Changing an antibody Fv against a DUF732 domain-containing protein

The target is a DUF732 domain-containing protein from Xylanimonas cellulosilytica: MAVAAVLVLLTACSDDHAEFIERARASLDEGGNQNVSSMSDDDLADIGTAICLIATTEDPGLFQEAVDRAAIYHEQIGSQDDWDRLLVIAHETLCPEADPG

The starting Fv, with heavy (HC) and light (LC) chains each numbered sequentially: VH: EVKLEESGGGLVQPGGSLKLSCAASGFSKVIYYDSWVRQTPDKRLELVAATDWLTWRIYYPDSVKGRFTISRDRAKNTLYLQMSSLKSEDTAMYYCTRIDLRRGPFPKYWGQGTLVTVSA VL: DIVMTQSQKFMSTSVGDRVTVTCKASQNIDDYLAWYQQKPGQSPKGLIYSASNRLSGVPDRFIGSGSGTDFTLTISNVQSGDLAEYFCQQQYSLLSTFGAGTKLELK

Computed backbone of the complex, before any changes:
Amino acid sequence: MAVAAVLVLLTACSDDHAEFIERARASLDEGGNQNVSSMSDDDLADIGTAICLIATTEDPGLFQEAVDRAAIYHEQIGSQDDWDRLLVIAHETLCPEADPG
Amino acid sequence: EVKLEESGGGLVQPGGSLKLSCAASGFSKVIYYDSWVRQTPDKRLELVAATDWLTWRIYYPDSVKGRFTISRDRAKNTLYLQMSSLKSEDTAMYYCTRIDLRRGPFPKYWGQGTLVTVSA
Amino acid sequence: DIVMTQSQKFMSTSVGDRVTVTCKASQNIDDYLAWYQQKPGQSPKGLIYSASNRLSGVPDRFIGSGSGTDFTLTISNVQSGDLAEYFCQQQYSLLSTFGAGTKLELK
């Protein structure tokens, strides 16, 4: 139950992520990312959820699942600068309790 | 080929400070989990700092918390360890390690190490 | 902290033998266990992750097994190049910890 519910949350939260998605697209576009136009809202929601789980979870299994999900997008989000901007946006819109470091 | 290269070790007196560097090269555009691991003269291994480059979550064991600070320079792909209030028990070979998250919890890359000696 | 115990500091063996290095965790760590090999004058080198998965380039005579609290690294047909120190590491906690090491040496 718990693992299945977490996986659903990782993949099905695009509507709850509307502000993240809007700001992520804008930020990636402004940064010159050439893959953002081919990414769906669900892809971006998945990224936002994964970032927040990596930043906050104490469950090592959930941490690894979130890392594996984020890693799916490493070619599309290809630069550390892009990831850093997405981290800030996720912190501000999805997981304000996370410490961005 | 991938490479981690530590530097900045040396001889320092108790209470002193050192800043270690770990320069990474040859890695692709991937999400990283990096750490500093030390090996004391009795060969024991201890993680003394860790961070993930994706979320900037930082971890220290109690033995060094408040004395050691991990930081990074994104442009240089370089990780740092600022060590302060050094004690004789901090004498060790300090290794930088990196996990390439592209392929799961996988090969952990190790540098060659840099020696820190804390002696009066 | 999760304490990792390698009860044997030294193990004597001969080329061609089969040896088993043990590692015990102070609490359940599922399969979040790695093994490392360190030869004199070198940095540690990864062998096994997730208790039983060999890293690329590691010979299949290195066999990791176990889950929960009790783990083993078995080296079959020991070669002279396998005479090294072996460390386990739990990766269950974000503040990961290591065993004290087991040195494999010639009889």

All structures and binding outcomes here are computer predictions rather than measurements.

1. Q: HC L54 packs against target I51 and W83, HC T55 against target I51, I54, A55 and L87, and HC L101 against target V67. Is HC L54W/T55L/L101Y an upgrade over the starting design?

A: No, it's a predicted downgrade, and the start remains the working design. The variant cannot be placed reliably; three larger side chains may overcrowd this hydrophobic surface.

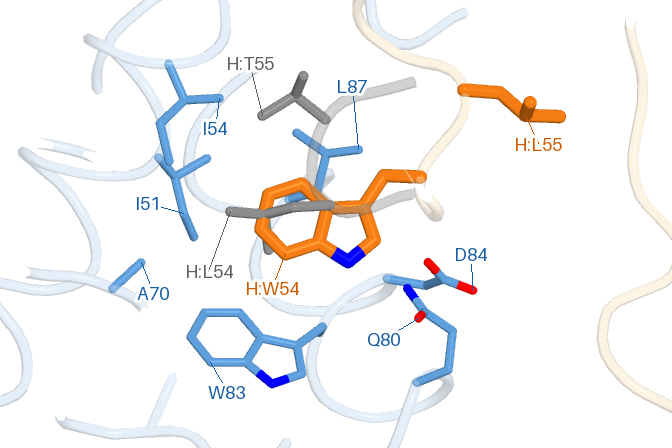
HC L54W/T55L near target I51, I54, W83 and L87, with old side chains gray, new ones orange and target residues blue. These views use one predicted model apiece and draw its polar contacts as dashes; the discussion ignores those that don't recur across predictions.

2. Q: HC K29 grazes target H74, while HC R103 and F106 make no lasting contact. Does HC K29D/R103P/F106R damage the interface?

A: No, it is predicted to benefit binding, and all three changes are kept. None of the new residues touches the target steadily, but HC I31 gains target A71 and HC R57 hydrogen-bonds to the target's A55 backbone. The benefit may come indirectly, through loop shape.

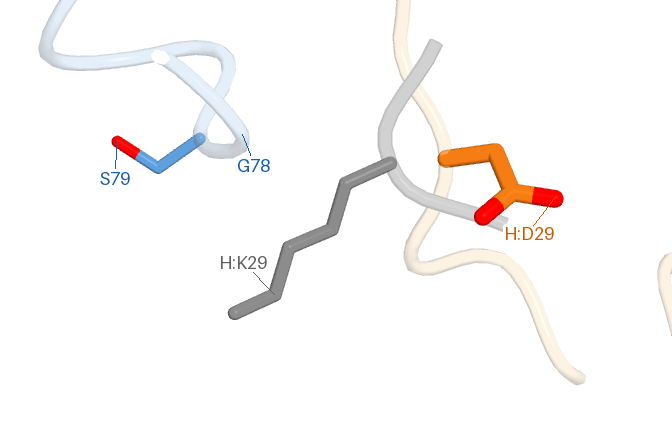
HC K29D near target G78 and S79.

3. Q: HC S28 brushes target G78, and LC Y92 rests on target P60. Should HC S28R with LC Y92H go into affinity maturation?

A: No; the pair is predicted to undermine binding. HC R28 finds no stable partner, LC H92 still meets P60, and HC W56 gains target G101. These contacts do not readily explain the decline.

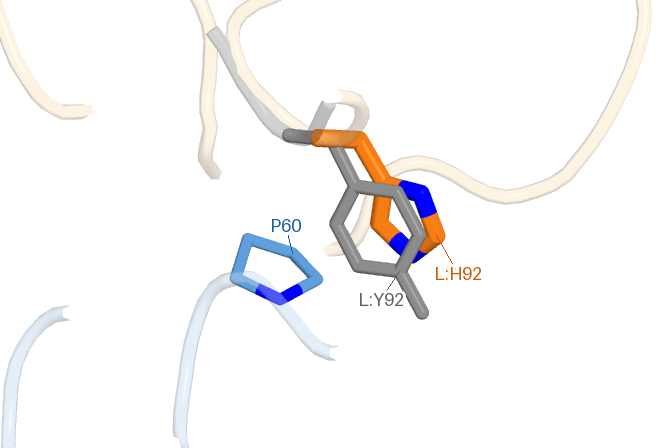
LC Y92H beside target P60.

4. Q: HC Y33 touches target F63, HC T55 target I54 and A55, and LC Y92 target P60. Would HC Y33A/T55V with LC Y92T bind any differently from the working design?

A: Yes, more weakly in the prediction. No dependable bound structure emerges, but removing two aromatic rings plausibly costs packing around target P60 and F63.

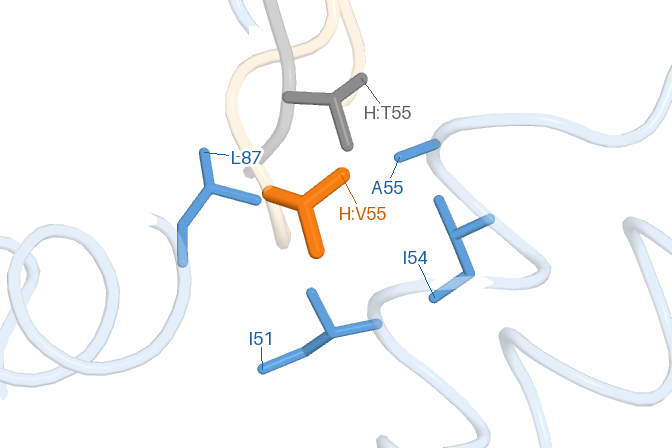
HC T55V near target I51, I54, A55 and L87.

5. Q: HC W53 lies against target I54 and W83, its backbone bonded to target Q80. HC I58 has no steady partner, and LC L94 meets target F63. Is HC W53F/I58K with LC L94P an upgrade?

A: Yes, it's a predicted upgrade and becomes the working design. HC F53 keeps the backbone bond and leans on Q80, LC P94 retains F63, and HC K58 stays free. HC T55 gains target I51 as HC L54 loses it, and the LC Y92 backbone bonds to target Q64, though HC R57 loses its bond to target A55. Smaller side chains may let both chains settle better.

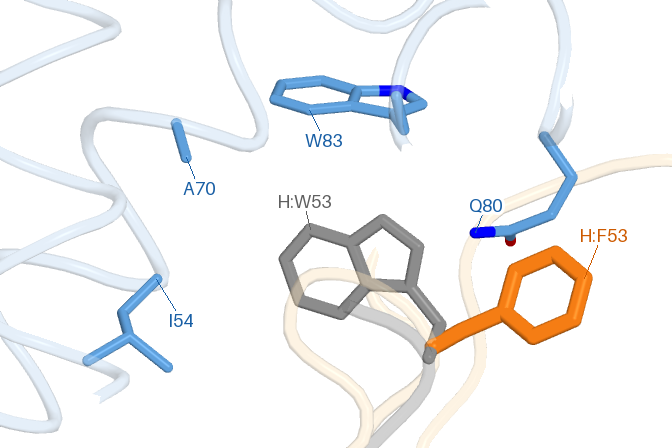
HC W53F near target I54, A70, Q80 and W83.

6. Q: HC P103 sits against target A71 and H74. LC Y92 covers target P60 and G61 and hydrogen-bonds to target G61 and Q64, while LC S93 also touches P60. Does HC P103V with LC Y92R/S93R damage the interface?

A: Yes, predicted binding suffers badly. The binder shifts, HC V103 disengages, LC R92 keeps only P60, and LC R93 skims target E58. LC Y32 and Q91 also lose Q64. New HC L101 contacts with target F63 and Q64 apparently cannot replace the light chain's grip.

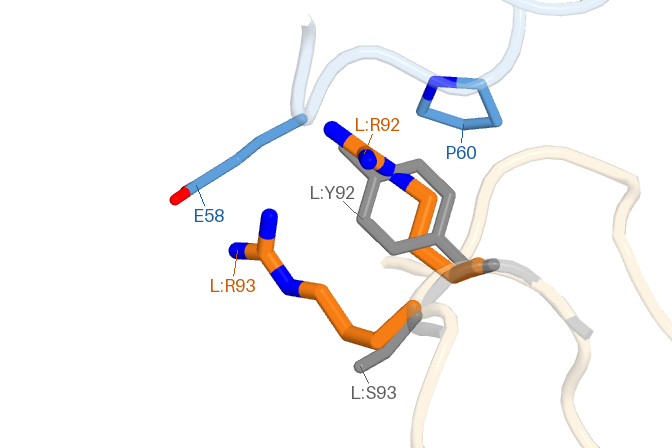
LC Y92R/S93R near target E58 and P60.

7. Q: HC L54 contacts target W83, HC P103 contacts target A71 and H74, and HC R106 has no regular partner. Should HC L54G/P103Y/R106Q go into affinity maturation?

A: No; it is expected to undermine binding severely. HC G54 only grazes target L87, HC Y103 only grazes H74, and HC Q106 stays free. HC T55 also loses target I51 and I54. Glycine may loosen this loop by removing hydrophobic bulk and adding flexibility.

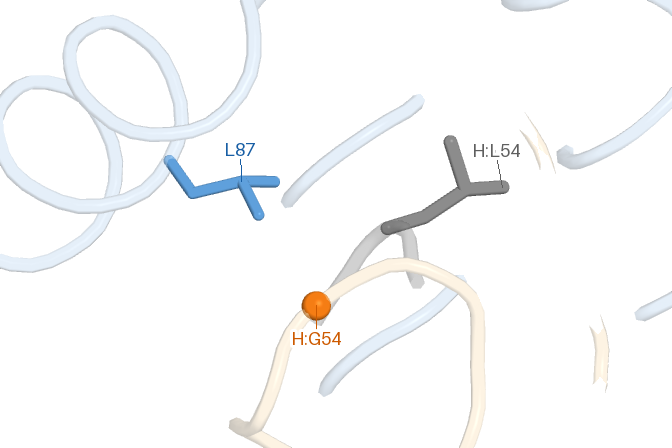
HC L54G near target L87.

8. Q: HC R57 bonds to the backbone of target I54 and T57, packs against target A55 and T56, and forms a salt bridge with target E58. HC P103 meets target A71 and H74. Would HC R57D/P103D bind any differently?

A: Yes, far more weakly, by prediction. The variant has no trustworthy placement, but the acidic target probably repels added carboxylates, especially near its E58.

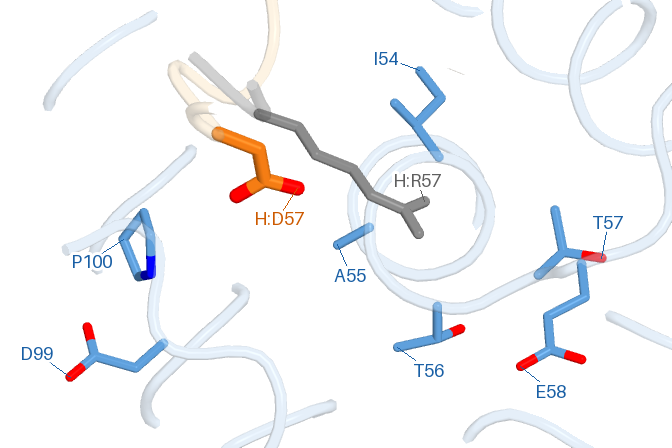
HC R57D near target I54 through E58.

9. Q: HC R57 holds the target's I54 to E58 stretch, and LC Y32 touches target Q64. Is HC R57L with LC Y32F an upgrade?

A: No, it's a steep predicted downgrade. LC F32 retains Q64, whereas HC L57 keeps only target A55. The likely cause is that leucine's side chain offers neither hydrogen bonds nor charge.

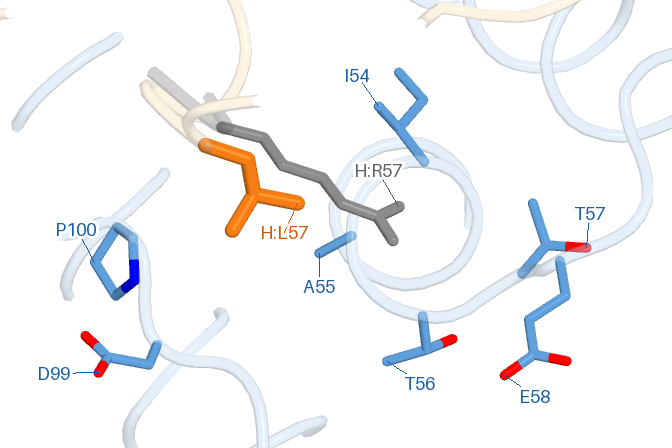
HC R57L near target I54 through E58.

10. Q: Neither HC V30 nor HC I99 touches the target consistently. Does HC V30S/I99Q damage the interface?

A: No, modelled binding benefits, and both changes join the working design. Neither new polar residue makes a steady contact, so the contacts leave this gain unexplained.

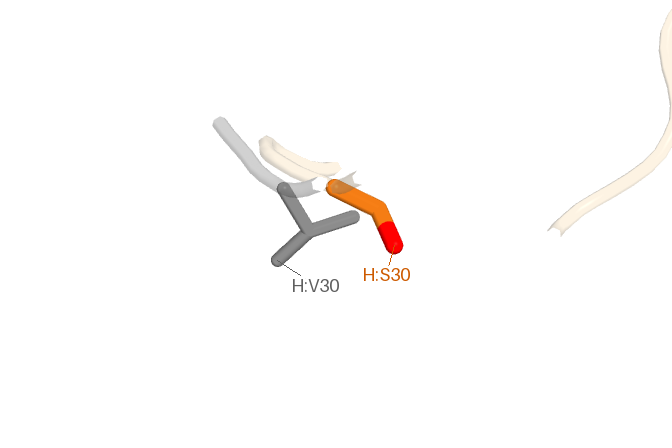
HC V30S, with no target residue close enough to draw.

11. Q: HC L54 lies against target I54 and W83, HC R57 holds the target's backbone and E58, and LC Y32 meets target Q64. Should HC L54F/R57E with LC Y32F go into affinity maturation?

A: No; computed binding falls sharply. HC F54 adds target A70 and A71, and LC F32 keeps Q64, but HC E57 merely brushes target A55. Reversing the charge near E58 probably outweighs any benefit from extra packing.

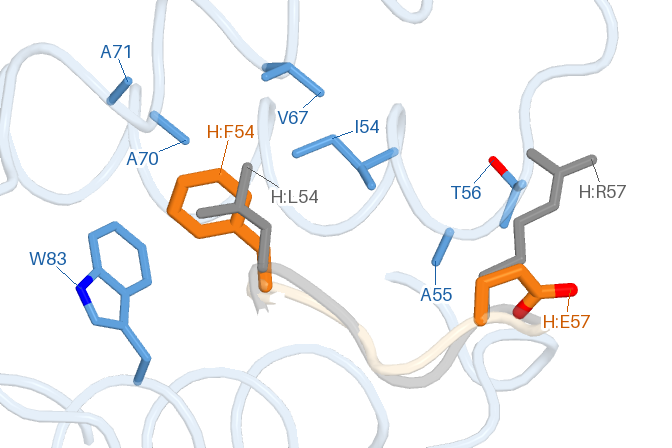
HC L54F/R57E near target I54, A55, A70, A71 and W83.

12. Q: HC L54 touches target I54 and W83, HC W56 skims target L87, P100 and G101, and HC R57 engages the target's backbone and E58. Would HC L54V/W56E/R57M bind any differently?

A: Yes, it is predicted to bind much more weakly. Its placement is too uncertain to read contacts from, but methionine cannot form the salt bridge, and the other changes remove hydrophobic bulk.

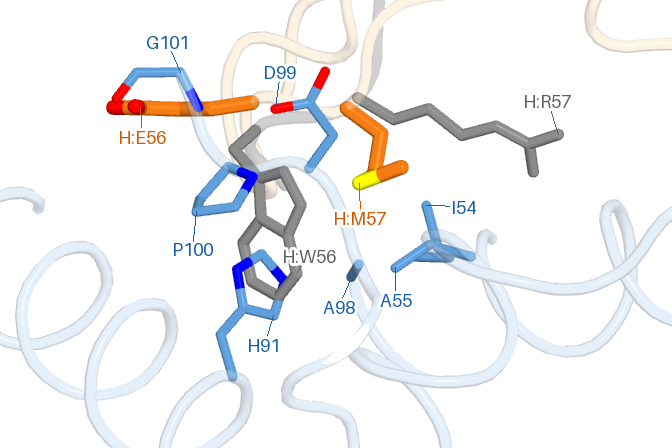
HC W56E/R57M near target I54, A55, P100 and G101.

13. Q: HC Y33 and D52 have no lasting target contacts in the working design. Is HC Y33M/D52I an upgrade?

A: No, it's a predicted sideways move and is not kept. Both new residues reach target F63, HC I52 also meets target I54, and HC R106 bonds to target Q64. More contacts need not mean better predicted binding.

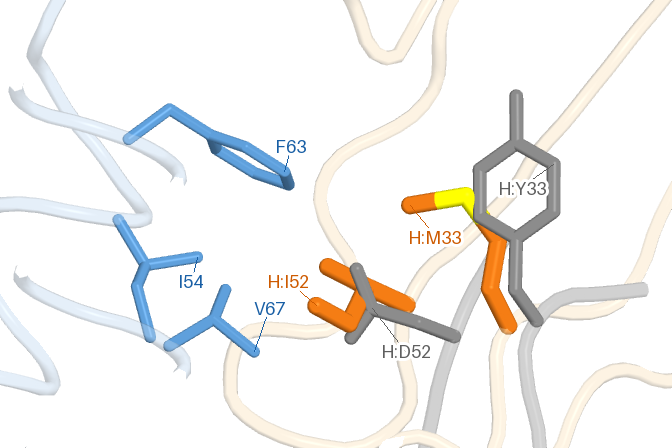
HC Y33M/D52I near target I54, F63 and V67.

14. Q: HC K58 grazes target G101, and HC L101 rests on target V67. LC Y92 covers target P60 and G61, its backbone bonded to target Q64. Does HC K58I/L101P with LC Y92D damage the interface?

A: Yes, predicted binding suffers greatly. No reliable complex results; proline may distort the heavy-chain loop, while aspartate puts negative charge where a ring packed.

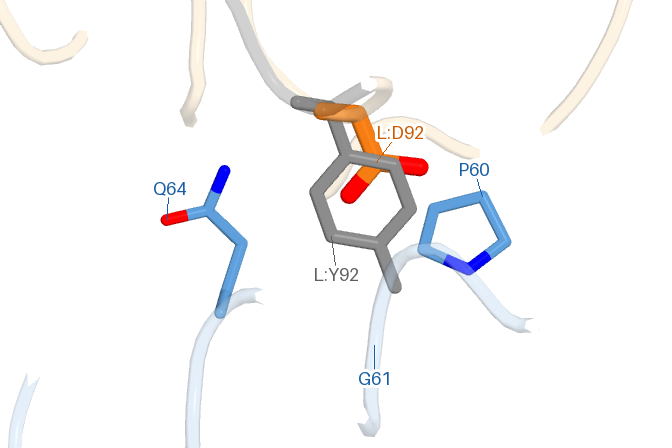
LC Y92D near target P60, G61 and Q64.

15. Q: HC T55 meets target I51 and I54, HC R57 holds the target's backbone and E58, and LC Y32 touches target Q64. Should HC T55D/R57Q with LC Y32F go into affinity maturation?

A: No; it is predicted to weaken binding greatly. HC D55 disengages, HC Q57 touches and bonds to target A55 alone, and LC F32 keeps Q64. HC R74 also loses its salt bridge to target D81. Aspartate probably suits the hydrophobic patch poorly, and glutamine lacks arginine's charge.

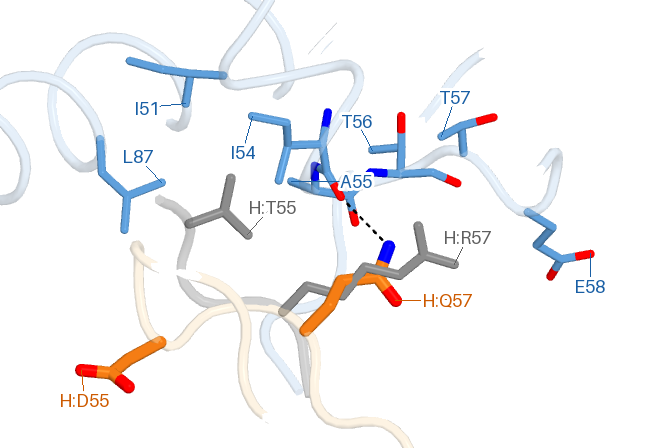
HC T55D/R57Q near target I51, I54, A55 and E58.

The best design combines steps 2, 5 and 10, carrying HC K29D/V30S/W53F/I58K/I99Q/R103P/F106R and LC L94P, and is predicted to bind far better than the start: VH: EVKLEESGGGLVQPGGSLKLSCAASGFSDSIYYDSWVRQTPDKRLELVAATDFLTWRKYYPDSVKGRFTISRDRAKNTLYLQMSSLKSEDTAMYYCTRQDLRPGPRPKYWGQGTLVTVSA VL: DIVMTQSQKFMSTSVGDRVTVTCKASQNIDDYLAWYQQKPGQSPKGLIYSASNRLSGVPDRFIGSGSGTDFTLTISNVQSGDLAEYFCQQQYSPLSTFGAGTKLELK

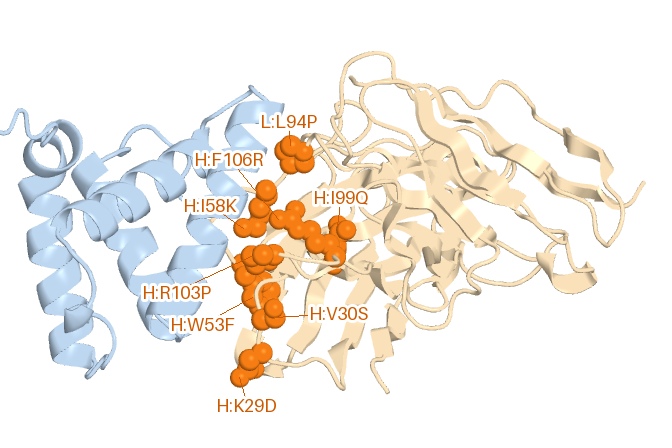
The final complex, with the target pale blue, the binder pale orange and changed side chains as orange spheres.

The predictions most consistently favor arginine at HC 57, where it bonds to the backbone of target I54 and T57 at a helix end and pairs with target E58. Every variant replacing it fares far worse, although no step isolates a single change. Positive charge also appears to suit HC 74, opposite target D81 and D84, and HC 106, which pairs with target D68 in the final design.

On the target's hydrophobic face, the predictions favor moderately sized side chains: HC L54 on I54 and W83, HC T55 on I51 and I54, HC L101 on V67, HC I31 and HC P103 on A71, and LC P94 on F63. They also favor tyrosine at LC 92 over target P60 and G61, with backbone bonds from LC Q91 and Y92 to target Q64 and from HC F53 to target Q80.

They disfavor combinations that put acidic residues at HC 55, 56, 57 or 103 or LC 92, replace LC Y92, or resize HC L54 and T55. Loop positions without steady target contact, such as HC 30 and 99, are worth exploring while these anchors stay in place.